The target is heat shock protein 67B2 [Salmo salar], from Lepeophtheirus salmonis.

Target sequence: MSMGKQLVTRRIINFFLPDRVRSFASSVVLNPTIDYEEFEKYRKEHSKSVVIVDVRDPDELISPGAISGTVNVPLGEIANAFGELNVNEFSAKYGVEKPNATDPLVFFCLKGIRSQSAMDTVKALGFSNTANYVGSYLDWAEKNKS

Starting antibody Fv, numbered sequentially along each chain: VH: DVQLQESGPSLVKPSQTLSLTCSVTGDSISNRSWSWIRKFPGNRLEYMGYVSSGGVIRYNPSLKSRISITRDTSKNQYYLDLNSVTTEDTATYYCANLLLDYWGQGTLVTVSA VL: DIVLTQSPATLSVTPGNSVSLSCRASQSVFNLLHWYQQKSHESPRLLIKAGSQRMSGIPSRFSGSGSGTDFTLSINSVETEDFGMYFCQQNINAKYTFGGGTKLEIK

All structures and binding outcomes here are computational predictions, and none has been measured.

Design 1 makes the light-chain edit N91V in CDR-L3 of the starting antibody, which serves as the first template. Asn91 only grazes target Ala79. With this edit, recognition of the target is predicted to deteriorate sharply, and it is not kept. No reliable complex emerges. So faint a contact does not explain the loss, but Asn91 may help shape its loop.

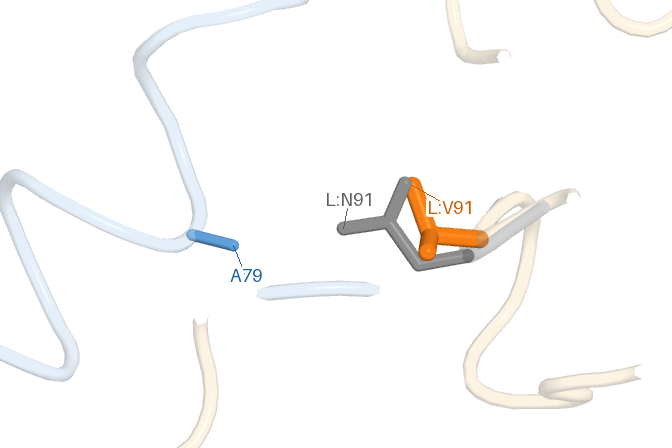
Light-chain N91V is shown near target Ala79, with the old side chain in gray, the new one in orange and target residues in blue. Here and below, any dashes link polar atoms that lie close in one sampled model; some don't hold up in repeat predictions, and the text doesn't count them.

Design 2 carries heavy-chain S33N in CDR-H1, where Ser33 hydrogen-bonds to the backbone of target Gly83. The expectation is that S33N greatly weakens binding, so serine stays. The antibody cannot be placed on the target with confidence. Asparagine can also form hydrogen bonds, but it is probably too long for a position so close to the target's main chain.

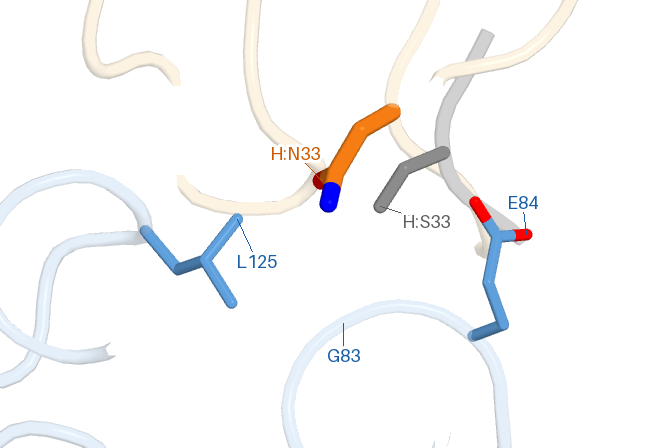
Heavy-chain S33N is shown with target Gly83, Glu84 and Leu125.

Design 3 introduces heavy-chain Y50K in CDR-H2. Tyr50 hydrogen-bonds to the backbone of target Ala124 and rests against target Leu125. In silico, Y50K should lower affinity substantially, and the template is unchanged. The binding mode becomes uncertain. A flexible, charged lysine is likely a poor substitute for a ring that covers nonpolar surface while holding a hydroxyl in place.

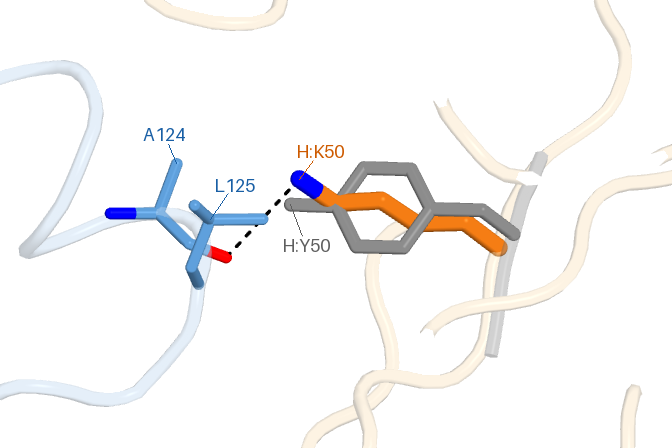
Heavy-chain Y50K is shown with target Ala124 and Leu125.

Design 4 tests light-chain N93T in CDR-L3. Asn93 hydrogen-bonds to target Ser117, lies against target Asp120 and bonds through its own backbone to target Thr121. The predicted effect on binding is negative, and the edit is dropped. Thr93 retains only the contact with Asp120. Its shorter, branched side chain probably cannot reach Ser117 as the amide does.

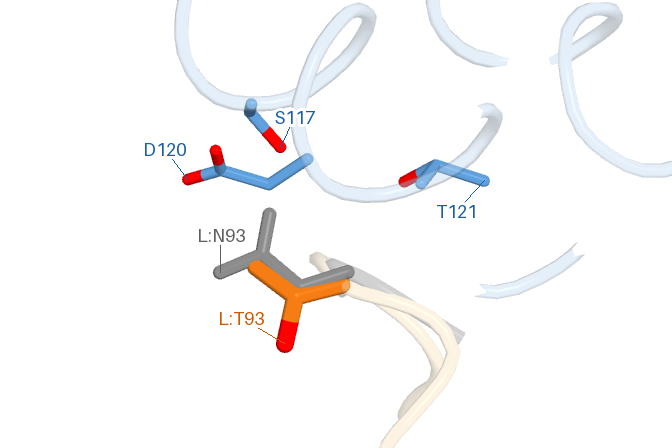
Light-chain N93T is shown with target Ser117, Asp120 and Thr121.

Design 5 makes light-chain L32V in CDR-L1, where Leu32 sits against target Leu75 and Gly76. For L32V, modelled binding is higher, and this design becomes the template. Val32 touches only Leu75. Elsewhere, heavy-chain Leu98 and Leu99 stop packing against target Glu84, and light-chain Lys49 comes near the like-charged target Lys93. These changes do not account for the gain, although a smaller side chain may let the antibody settle more comfortably.

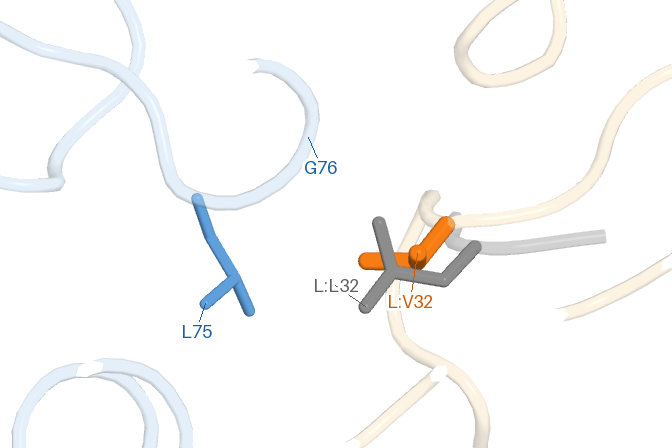
Light-chain L32V is shown with target Leu75 and Gly76.

Design 6 carries light-chain F30E in CDR-L1. Phe30 nestles against target Leu75, Ile113 and Arg114. Should this edit be made, recognition is expected to deteriorate severely, so phenylalanine remains. No dependable arrangement of the complex is found. Glutamate could in principle pair with Arg114, but the site seems to need a broad nonpolar face against the leucine and isoleucine.

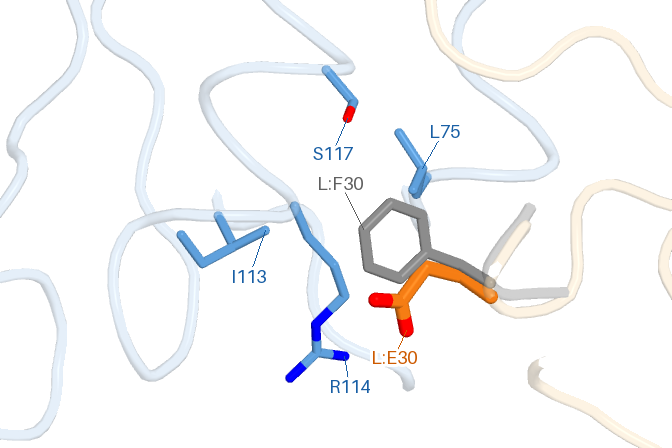
Light-chain F30E is shown with target Leu75, Ile113, Arg114 and Ser117.

Design 7 combines heavy-chain D27R and Y50W with light-chain Y96E. Asp27 in CDR-H1 brushes target Asn86, and Tyr96 in CDR-L3 brushes target Ala79. Tyr50 still bonds to the backbone of target Ala124 and contacts target Leu125. The prediction is that the set weakens binding greatly, and none of it is kept. The complex is left poorly defined. Tryptophan lacks the tyrosine hydroxyl and the other edits alter charge, but no single cause can be isolated.

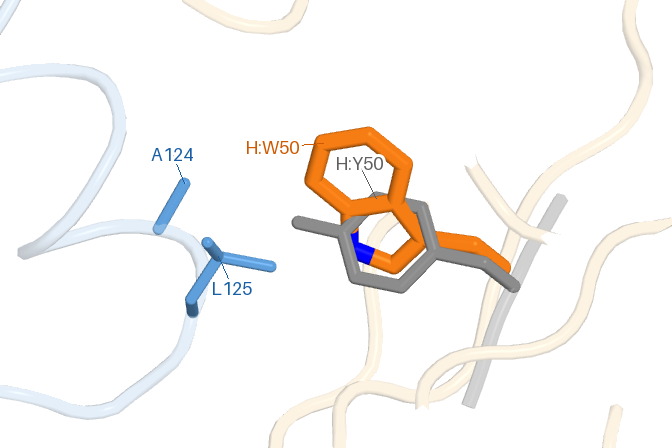
Heavy-chain Y50W is shown with target Ala124 and Leu125.

Design 8 introduces heavy-chain G54L in CDR-H2, where Gly54 has no consistent contact with the target. In silico, G54L should raise affinity, and it joins the template. Leu54 reaches Ala101, Gly126 and Phe127, all in loops of the target. The likely benefit is the burial of nonpolar surface that glycine, having no side chain, leaves uncovered.

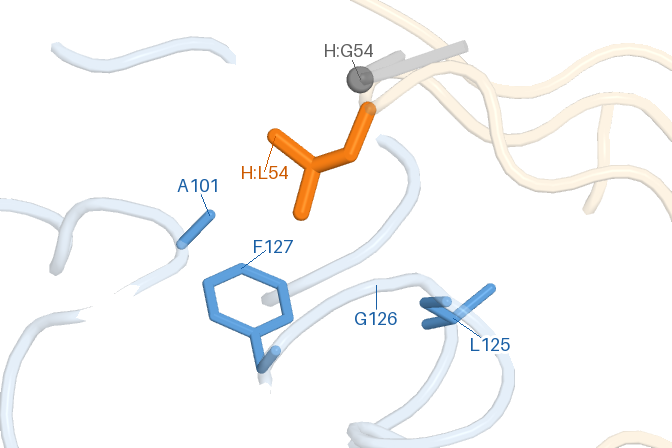
Heavy-chain G54L is shown with target Ala101, Leu125, Gly126 and Phe127.

Design 9 tests heavy-chain R58L in CDR-H2. In the template, Arg58 only skims target Lys123 and Ala124. The computed effect on binding is negative, so arginine is retained. Leu58 has just a marginal contact with Ala124. Light-chain Asn31 gains a hydrogen bond to target Asp57, while light-chain Asn93 packs against target Ser117 and loses its backbone bond to target Thr121. These distant shifts suggest a small repositioning of the antibody, but they do not clearly explain the decline.

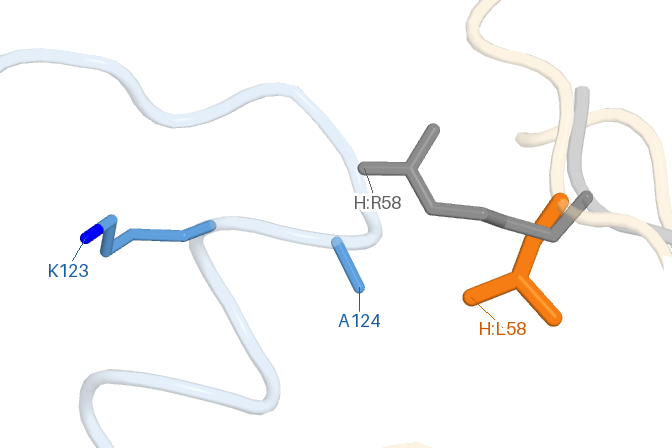
Heavy-chain R58L is shown with target Lys123 and Ala124.

Design 10 combines heavy-chain S52Y, V56N and L98V. In CDR-H2, Ser52 touches target Leu125 and hydrogen-bonds to its backbone, while Val56 lies against target Leu125 and Gly126. In CDR-H3, Leu98 contacts target Ala79 and Glu84 and bonds to the latter through its backbone. For this set, predicted binding is far lower, and the template stands. No trustworthy complex is obtained. Crowding by tyrosine, added polarity from asparagine and the shorter reach of valine could each contribute.

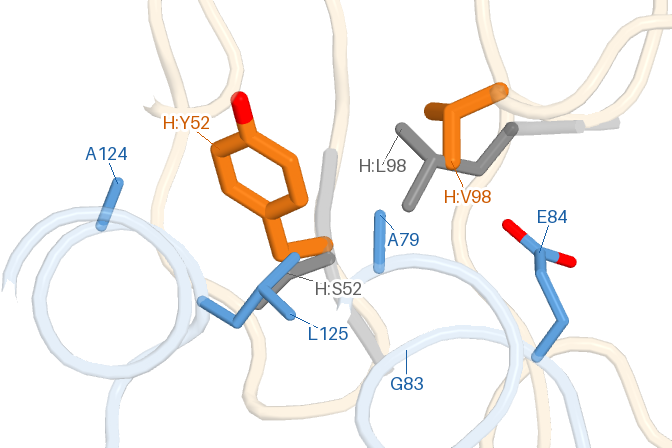
Heavy-chain L98V and S52Y are shown with target Ala79, Gly83, Glu84, Ala124 and Leu125.

Design 11 joins heavy-chain L99T in CDR-H3 with light-chain I92N and A94L in CDR-L3. Leu99 contacts target Asn80, Ile92 contacts target Ser117, and Ala94 contacts target Thr121. With these edits, recognition is predicted to improve, and all three enter the template. Thr99 touches target Ala79 as well as Asn80, Asn92 hydrogen-bonds to Ser117, and Leu94 extends along the target helix over Thr121, Ala124 and Leu125.

Elsewhere, heavy-chain Arg32 trades its salt bridge with target Glu84 for a hydrogen bond to that residue's backbone, and the backbone of heavy-chain Ser33 also bonds to Glu84. Heavy-chain Tyr50 no longer packs against Leu125, and light-chain Asn93 loses its backbone bond to Thr121. A polar partner for the serine and fuller coverage of the helix are plausible reasons for the gain, but the credit belongs to the set.

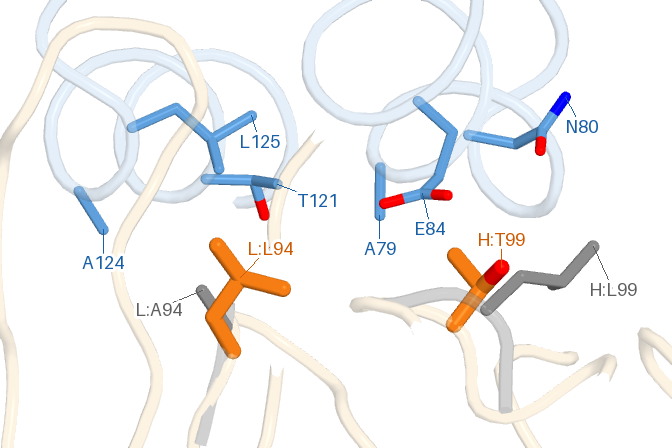
Light-chain A94L and heavy-chain L99T are shown with target Ala79, Asn80, Glu84, Thr121, Ala124 and Leu125.

Design 12 makes heavy-chain S53A in CDR-H2, where Ser53 lightly touches target Phe82 and Gly83. The expectation is that S53A leaves binding about the same, and it is not adopted. Ala53 still grazes Gly83. Light-chain Asn93 gains packing against target Ser117, and light-chain Leu94 loses contact with target Ala124. The hydroxyl of Ser53 appears to contribute little.

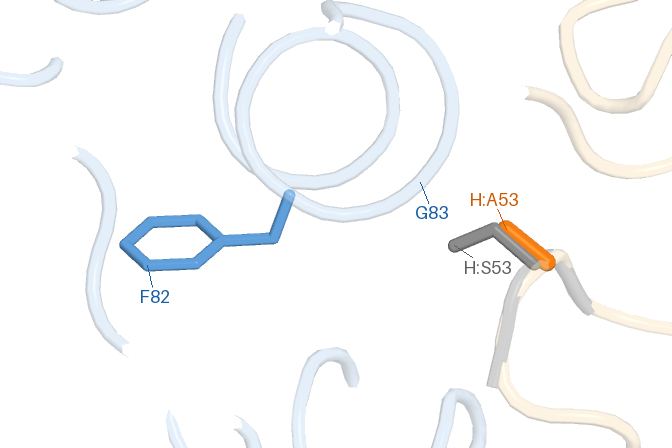
Heavy-chain S53A is shown with target Phe82 and Gly83.

Design 13 carries light-chain L94F, replacing the leucine that covers target Thr121, Ala124 and Leu125. In silico, L94F should lower affinity, so leucine stays. Phe94 keeps those contacts and adds target Ala79, and light-chain Val32 reaches target Gly76. However, heavy-chain Leu98 loses target Leu125, and light-chain Asn93 loses its hydrogen bond to target Ser117. The larger ring probably gains surface at the expense of its neighbors' fit.

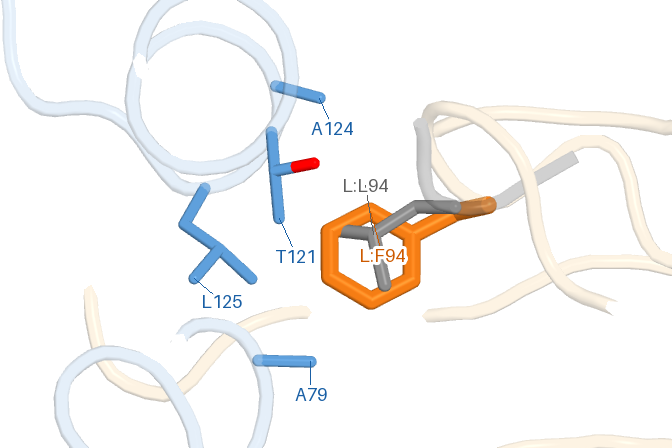
Light-chain L94F is shown with target Ala79, Thr121, Ala124 and Leu125.

Design 14 introduces heavy-chain R32K in CDR-H1. Arg32 hydrogen-bonds to the backbone of target Glu84 and now forms a salt bridge with target Glu89. The predicted effect on binding is roughly neutral, and the template keeps arginine. Lys32 preserves its hydrogen bond but not the salt bridge, and the backbone of heavy-chain Leu98 no longer bonds to Glu84. Neither lost interaction seems decisive, perhaps because lysine still offers a positive charge to this acidic region.

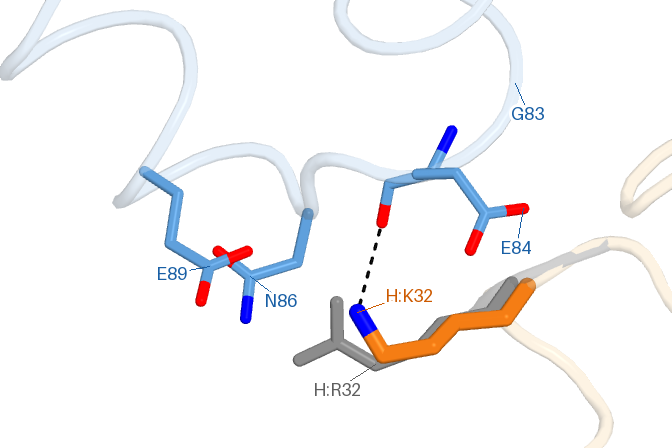
Heavy-chain R32K is shown with target Gly83, Glu84, Asn86 and Glu89.

Design 15 tests heavy-chain L98F in CDR-H3. Leu98 sits among target Ala79, Gly83, Glu84 and Leu125, and its backbone hydrogen-bonds to Glu84. For L98F, computed binding is lower, and the edit is discarded. Phe98 keeps Ala79, Gly83 and Leu125 but loses Glu84 altogether, and the backbone bond from heavy-chain Ser33 to Glu84 also disappears. The rigid ring likely fits this space less well and disturbs the bonding around the glutamate.

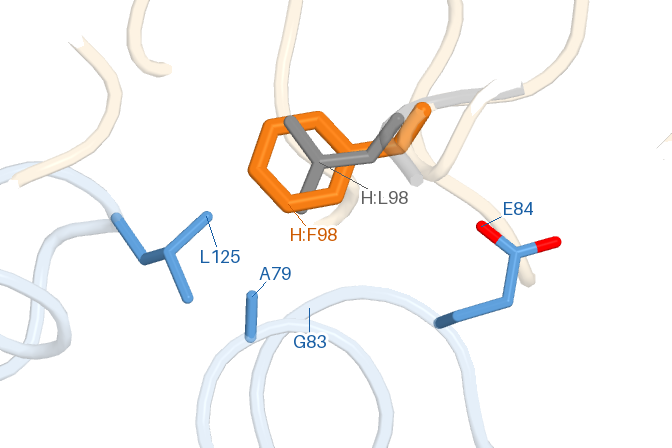
Heavy-chain L98F is shown with target Ala79, Gly83, Glu84 and Leu125.

The best overall is design 11, which is predicted to bind far better than the starting antibody. It carries heavy-chain G54L and L99T with light-chain L32V, I92N and A94L.

Final sequence: VH: DVQLQESGPSLVKPSQTLSLTCSVTGDSISNRSWSWIRKFPGNRLEYMGYVSSLGVIRYNPSLKSRISITRDTSKNQYYLDLNSVTTEDTATYYCANLTLDYWGQGTLVTVSA VL: DIVLTQSPATLSVTPGNSVSLSCRASQSVFNVLHWYQQKSHESPRLLIKAGSQRMSGIPSRFSGSGSGTDFTLSINSVETEDFGMYFCQQNNNLKYTFGGGTKLEIK

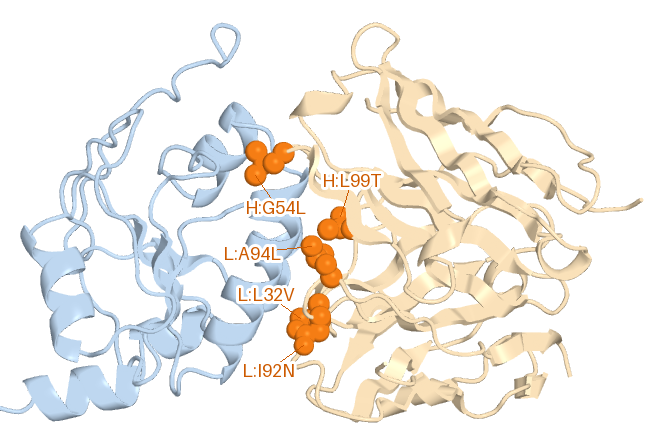
The whole final complex is shown with the target in pale blue, the antibody in pale orange and the side chains that differ from the start as orange spheres.

The predictions favor a binder that covers the target's nonpolar patches with closely fitted side chains. Light-chain Phe30 supplies an aromatic face for target Leu75, Ile113 and Arg114, with the compact light-chain Val32 also against Leu75. Leucine suits heavy-chain position 54, against target Ala101, Gly126 and Phe127. It also suits heavy-chain position 98 and light-chain position 94, both of which meet target Leu125.

The favored polar contacts come from heavy-chain Ser33 to the backbone of target Gly83, from heavy-chain Tyr50 and Ser52 to the backbones of target Ala124 and Leu125, and from light-chain Asn92 and Asn93 to target Ser117. Target Glu84 is held by heavy-chain Asn97 and the backbones of heavy-chain Ser33 and Leu98, with heavy-chain Thr99 on nearby target Ala79 and Asn80. Heavy-chain position 32 accepts arginine or lysine, and position 53 serine or alanine.

The predictions disfavor glutamate at light-chain position 30, threonine at 93 and phenylalanine at 94, as well as asparagine at heavy-chain position 33, lysine at 50 and phenylalanine at 98. They also argue against giving light-chain Asn91 or heavy-chain Arg58 an aliphatic replacement merely because it makes little contact with the target.